The target is a GNAT family N-acetyltransferase from Bacilli, one of a group of enzymes that transfer acetyl groups from acetyl-CoA. The site is a patch of helix, strand and loop where acidic side chains lie among tyrosines and other hydrophobic residues. The binder is an antibody Fv.

Target sequence: MELIVKETSDLTNLELVKIFEARVKVFVVEQSCAYQEIDEYDTEAKHVILKDGEIIVAYTRIIEDQSKISFGRVLVTKNYRGKKYGQQILRETIKQINDNSDKTRIYISAQEYLEKFYSSFGFEKVSEMYLEDNIPHIDMVLNIKR

Starting Fv: VH: QVQLQESGPGLVKPSETLSLTCTVSGFSIRSGEHHWVRQAPGKGLEWLGVIRLLGNTYYNTPFTSRLTISVDTSKNQFSLKLSSVTAADTAVYYCARVWLNLEVHWGQGTLVTVSS VL: EIVLTQSPDFQSVTPKEKVTITCRASQSVLTALHWYQQKPDQSPKLLIKHASILESGIPSRFSGSGSGTDFTLTINSLEAEDAATYYCQQTNSYPYTFGQGTKLEIK

Here is the predicted structure of the unmutated complex.
Amino acid sequence: MELIVKETSDLTNLELVKIFEARVKVFVVEQSCAYQEIDEYDTEAKHVILKDGEIIVAYTRIIEDQSKISFGRVLVTKNYRGKKYGQQILRETIKQINDNSDKTRIYISAQEYLEKFYSSFGFEKVSEMYLEDNIPHIDMVLNIKR
Amino acid sequence: QVQLQESGPGLVKPSETLSLTCTVSGFSIRSGEHHWVRQAPGKGLEWLGVIRLLGNTYYNTPFTSRLTISVDTSKNQFSLKLSSVTAADTAVYYCARVWLNLEVHWGQGTLVTVSS
Amino acid sequence: EIVLTQSPDFQSVTPKEKVTITCRASQSVLTALHWYQQKPDQSPKLLIKHASILESGIPSRFSGSGSGTDFTLTINSLEAEDAATYYCQQTNSYPYTFGQGTKLEIK
């Protein structure tokens, strides 16, 4: 397994195509949810990628501005599910934020059914359910000690 | 700090083009949604439109023929042009940025008066 | 276009009382309904996002509820500083729209 962390500007065209292929396959095709999955936040994102050779195993997207940091697009590709790679990519994502950002809180908009998964990393629910693209979401926050 | 500041002429003659610029600091304008909203004196808020960095613009229906919103990424600015103005276009004009999951940031607003 | 109708247009209220402002959408906006406060000569300030989520830094006396077409902003134990105009906004579909506003004054 190889961990790759790159900003959008440092990805090759093929790397970006592979990331978008994996995201669209999971979030649009497998979830049967038609929406604009590739968005303007991709232009200046940090991509955390777990690879097995040329195969994307797991992925997250980190988005940061001056005031806040978030991540999303959390996926594990179908053939690698049930093998703890979701936990691995999340640990690596939190580590990347802790090592490379001055933020002390991580904000996420999580799909509601994943609340227990994120809570196991110390995220706390901070909102009631709301719909985003007709999918239930909740806001969660992780405090990072410095 | 994310900050937005509107700039442009405070007085515009009827039939001319109202032109405003919003300068954004504290982040790159390459991400997020960039909106214009106005408020006529003593009236409510009116959404004018939005530009997204990938070039998509969406305008409120009454303005589709007169409104252009554009972005200049090299200057970290986005702009509003409203053609063929009348006294009904007299308003405080706000720029705003909407960021992922987080916050709406508003400029302080600038009054534009349409008068001879 | 989705029309948002607020009620009441104006309300004069005694401090410490509960205030309720409603917003009705002409068609469903799911939970994509947000509440703003605006004081004279100031920019709008986001209070509640996604119908019920309190924005950071907003006092807990503010709350929101509803989904679909019927939404409510509630201010428990009104403070003098809450005198302002309140707007709902939908972002479910373009064009985005605001309600006509509710002006709140203190007796």

All structures and binding changes here come from computer prediction, with nothing measured at the bench. Antibody residues carry H: or L: for the heavy or light chain, target residues have no prefix, and numbering runs sequentially along each chain. Every step is compared with the parent sequence, meaning the best design so far.

The first step is H:N101V in CDR-H3, and predicted affinity decreases. The asparagine only brushes S109, Y130 and E132, yet with valine the antibody can no longer be placed reliably on the target. Such light contacts explain little, though a branched, nonpolar side chain may disturb the shape of the loop. The asparagine stays.

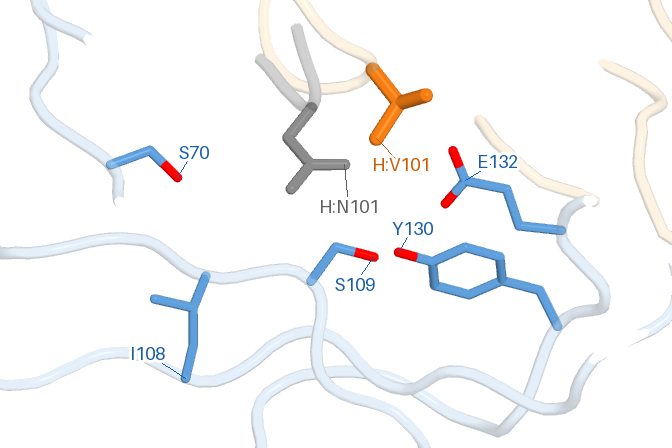
H:N101V near S109, Y130 and E132, with the old side chain in gray, the new one in orange and target residues in blue. Each close-up shows one of several predicted models, with close polar atoms joined by dashes; the text follows the consensus of the predictions, so the two can differ.

With L:L30Y in CDR-L1, the modelled interaction gets weaker. The leucine makes a simple hydrophobic contact with L131, while the tyrosine variant has no dependable binding mode. A larger, stiffer ring with a polar tip may fit this spot poorly, and the mutation is dropped.

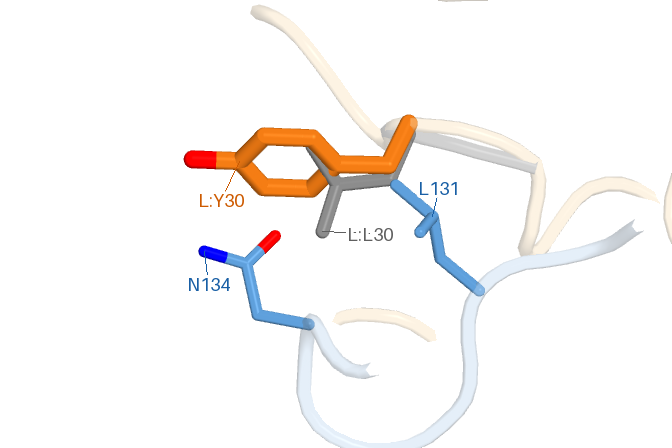
L:L30Y beside target residues L131 and N134.

Next comes H:G26S in CDR-H1, and predicted affinity increases sharply. Glycine hardly reaches Q66, in a target loop, whereas serine forms a hydrogen bond to it. Other contacts shift too: H:F27 settles against D65, H:W99 meets K68, and the backbone of H:L102 hydrogen bonds to K68, while H:E103 loses its salt bridge to that lysine. The small polar side chain probably helps seat the heavy chain loops. This variant becomes the parent sequence.

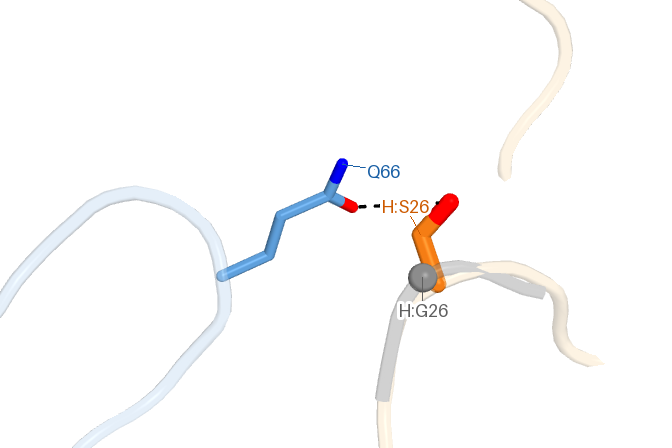
H:G26S beside target residue Q66.

H:E33D, also in CDR-H1, is predicted to destabilize the complex severely. The glutamate lies close to E40, an unfavorable pairing of negative charges. Aspartate keeps that charge on a shorter side chain, and the antibody's placement becomes uncertain. The contacts do not account for so large a loss, and the glutamate is retained.

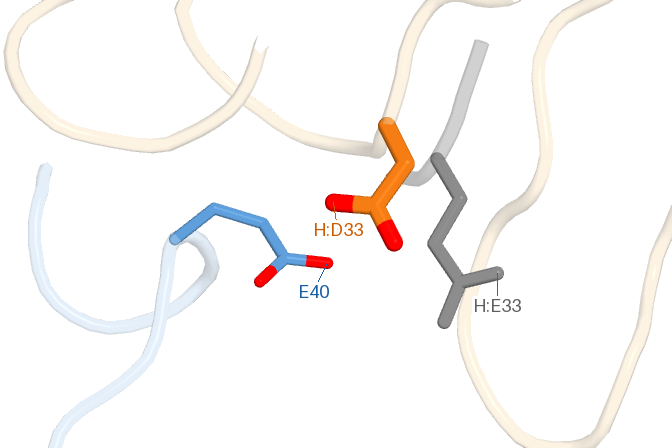
H:E33D beside target residue E40.

Pairing L:T31L in CDR-L1 with L:H50W in CDR-L2 makes the modelled interaction much weaker. Both original residues rest against Y130, and the threonine also hydrogen bonds to the backbone of L131. No convincing complex emerges for the variant. Leucine has no hydroxyl to offer, and tryptophan may crowd the tyrosine, but their effects cannot be separated. Neither is kept.

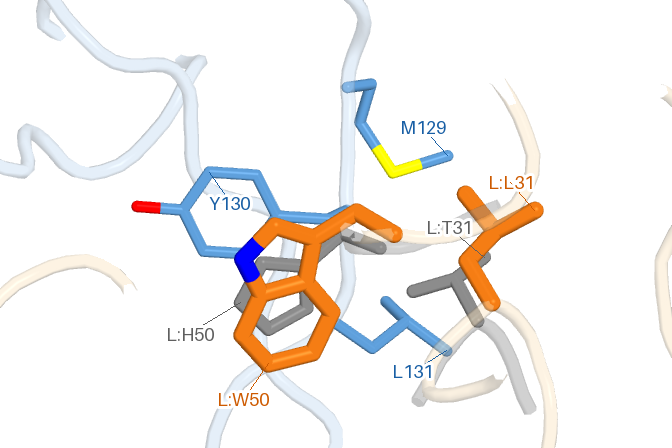
L:T31L and L:H50W with target residues M129, Y130 and L131.

The next step combines H:Y58K in CDR-H2 with L:I53T in CDR-L2, and is predicted to stabilize the complex. Neither tyrosine nor lysine at H:58 holds a lasting contact with the target. At L:53, isoleucine touches S127 and Y130, while the smaller threonine keeps only S127. The close approach of H:E33 to E40 also disappears. Relief of that repulsion could help, as could added positive charge near an acidic site, but this step cannot assign credit to either mutation. Both enter the parent sequence.

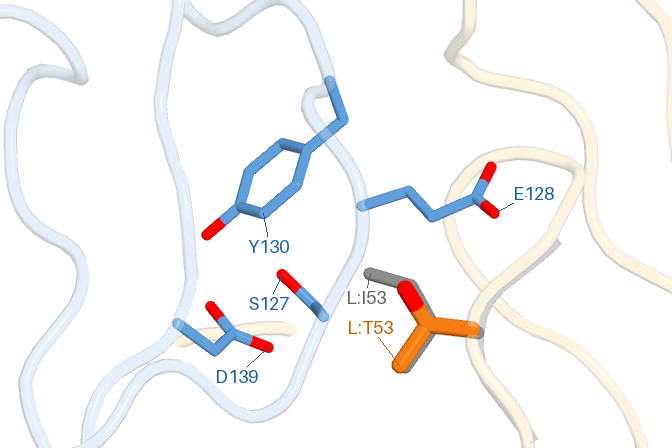
L:I53T with target residues S127, E128, Y130 and D139.

H:L102F in CDR-H3 leaves predicted affinity about the same. Neither residue makes a persistent target contact in this comparison, so the earlier backbone bond to K68 seems to come and go. A larger hydrophobic group apparently adds nothing, and the leucine stays.

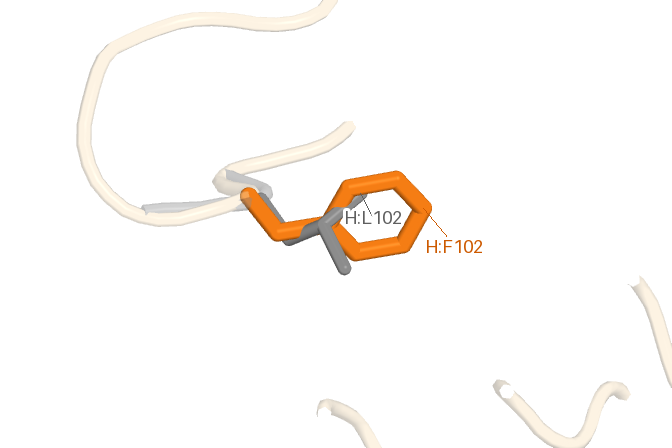
H:L102F, with no target residue close enough to be drawn.

After H:R30K in CDR-H1, the modelled interaction is essentially unchanged. Arginine lies against E44, on a target helix, and forms a salt bridge with it. Lysine keeps the contact and the positive charge without the bridge, which suggests that the bridge itself contributes little. The parent sequence keeps arginine.

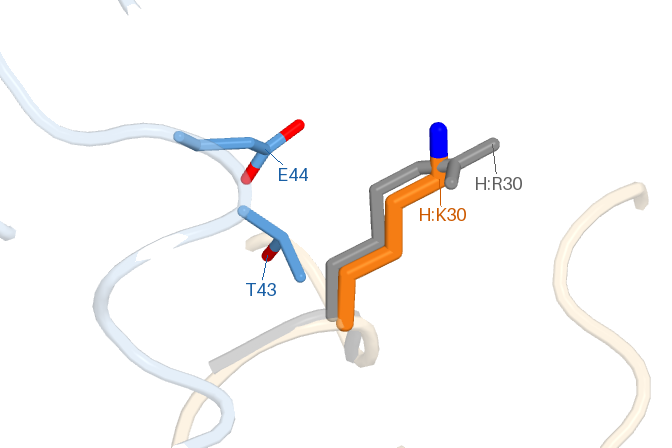
H:R30K beside target residues T43 and E44.

With H:W99M in CDR-H3, predicted affinity decreases steeply. The tryptophan spreads across Y41, I63, E64, D65 and K68, touching helix, strand and loop at once. The methionine variant finds no reliable position on the target. A slim, flexible side chain probably cannot replace the broad, flat ring, even though both are hydrophobic. Tryptophan remains.

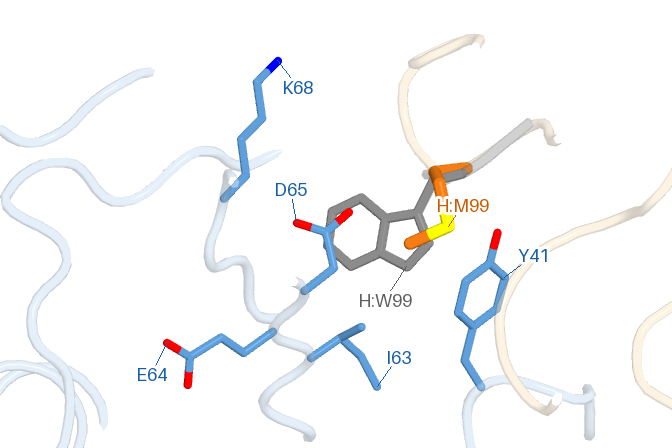
H:W99M laid onto the parent's pose, with target residues Y41, I63, E64, D65 and K68.

Together, H:S31K in CDR-H1 and H:E103R in CDR-H3 are predicted to destabilize the complex greatly. The serine sits against Y41. The glutamate, although near the like charge of D65, hydrogen bonds to S67 and leans on K68. The variant's binding mode is too uncertain to read. Lysine may be too long for the space by Y41, or arginine may repel K68, and either could outweigh the appeal of positive charge on an acidic surface. Both are discarded.

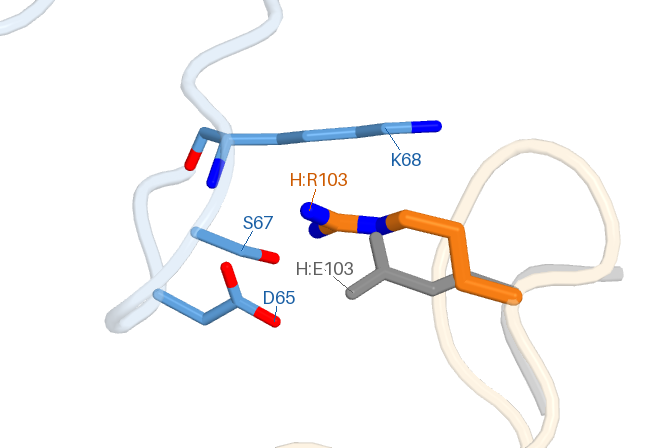
H:E103R laid onto the parent's pose, with target residues D65, S67 and K68.

H:R30K then returns alongside the reversion L:T53I, and predicted affinity holds roughly steady. Lysine again touches E44 without a salt bridge, and isoleucine regains its contact with Y130. Since H:R30K alone is about neutral, L:53 seems to accept either residue. That points indirectly to H:Y58K as the source of the earlier paired gain, although it has not been tested alone. The parent sequence is unchanged.

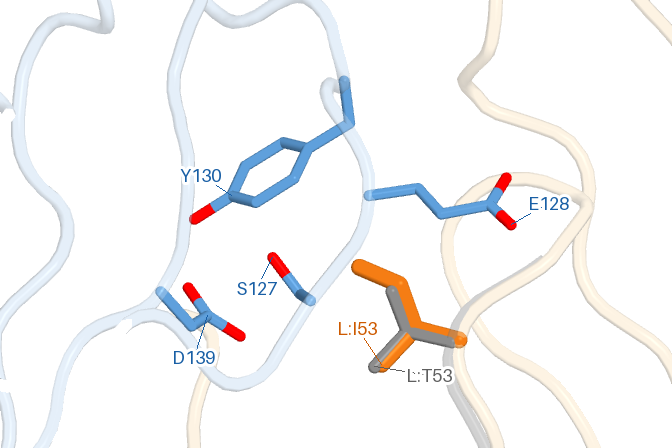
L:T53I with target residues S127, E128, Y130 and D139.

With H:V104H in CDR-H3, the modelled interaction gets stronger. Neither valine nor histidine touches the target consistently, so direct contacts do not explain the gain. One possibility is that histidine supports the loop that presents H:W99 and H:L100. The mutation joins the parent sequence.

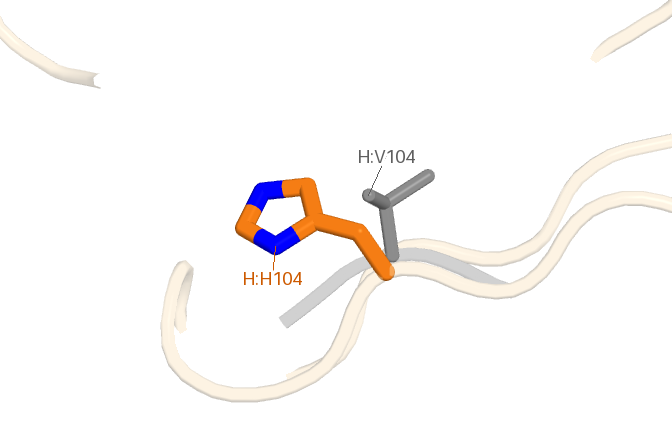
H:V104H, with no target residue near enough to appear.

Combining the reversion H:S26G with H:E33I, both in CDR-H1, makes predicted affinity decrease. Glycine gives up the hydrogen bond to Q66 and only grazes D65 and Q66. H:F27 also loses its contact with Q66, and H:S31 its contact with Y41. At H:33, glutamate skims Y41, and isoleucine skims E40 and Y41. The loss fits the earlier benefit of serine, though isoleucine may share the blame. Neither mutation is carried forward.

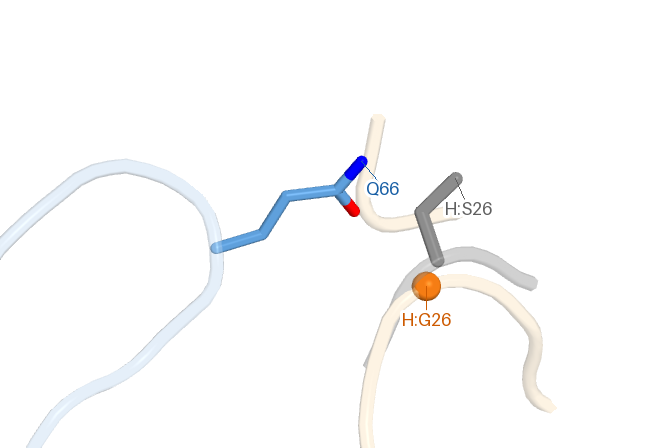
H:S26G beside target residue Q66.

When H:R30Y in CDR-H1 is paired with L:T31E in CDR-L1, the modelled interaction gets far weaker. Tyrosine still rests on E44, as arginine does in the current parent, but brings no positive charge. Glutamate at L:31 loses both the contact with Y130 and the hydrogen bond to the L131 backbone, and is left just brushing L131. The visible damage is on the light chain, although neither mutation is isolated here. Both are set aside.

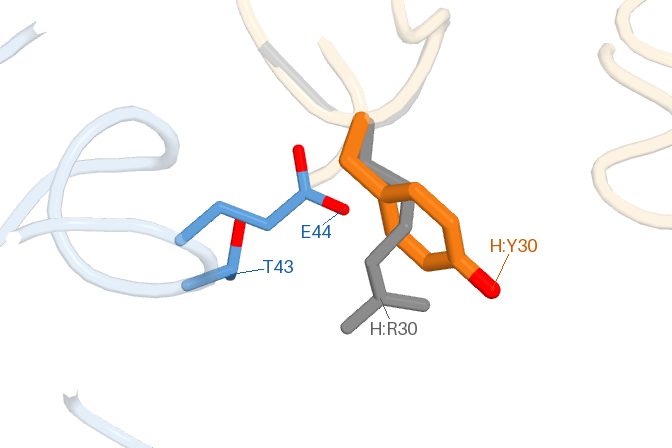
H:R30Y beside target residues T43 and E44.

The best design overall carries H:G26S, H:Y58K, H:V104H and L:I53T. Its predicted interaction is much stronger than that of the starting Fv, and its interface is modelled with confidence.

Final Fv: VH: QVQLQESGPGLVKPSETLSLTCTVSSFSIRSGEHHWVRQAPGKGLEWLGVIRLLGNTKYNTPFTSRLTISVDTSKNQFSLKLSSVTAADTAVYYCARVWLNLEHHWGQGTLVTVSS VL: EIVLTQSPDFQSVTPKEKVTITCRASQSVLTALHWYQQKPDQSPKLLIKHASTLESGIPSRFSGSGSGTDFTLTINSLEAEDAATYYCQQTNSYPYTFGQGTKLEIK

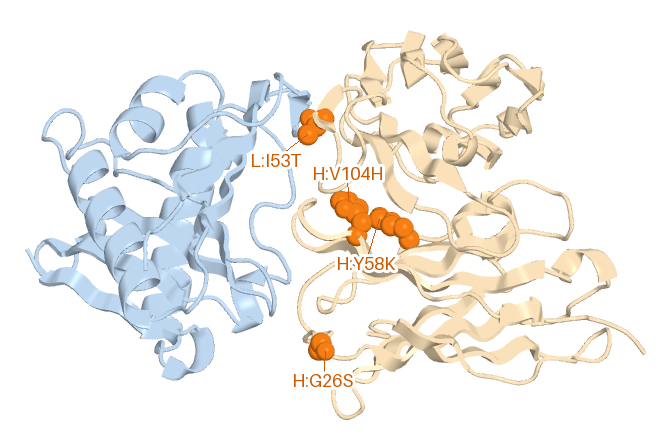
The final complex, with the target in pale blue, the binder in pale orange and side chains that differ from the start as orange spheres.

For this target, the predictions favor a broad aromatic side chain at H:99, with H:L100 beside it covering Y41 and I63. Around that core, they favor serine at H:26 to hydrogen bond with Q66. The modelled salt bridges from H:R52 to E40 and from H:R97 to D65 suit the acidic site, though no step tests them. On the light chain, the preferred arrangement around Y130 and L131 is leucine at L:30, histidine at L:50 and a small hydrogen bonding threonine at L:31. Away from direct contact, histidine is favored at H:104, and probably lysine at H:58.

There is room for arginine or lysine at H:30, leucine or phenylalanine at H:102, and apparently threonine or isoleucine at L:53. The predictions argue against methionine at H:99, glycine at H:26, tyrosine at L:30, aspartate at H:33 and valine at H:101, even though the original residues at those last two positions make little favorable contact. With less certainty, because the mutations come in pairs, they also discourage replacing L:T31, enlarging L:H50, or putting long positive side chains at H:31 and H:103 simply because the target surface is acidic.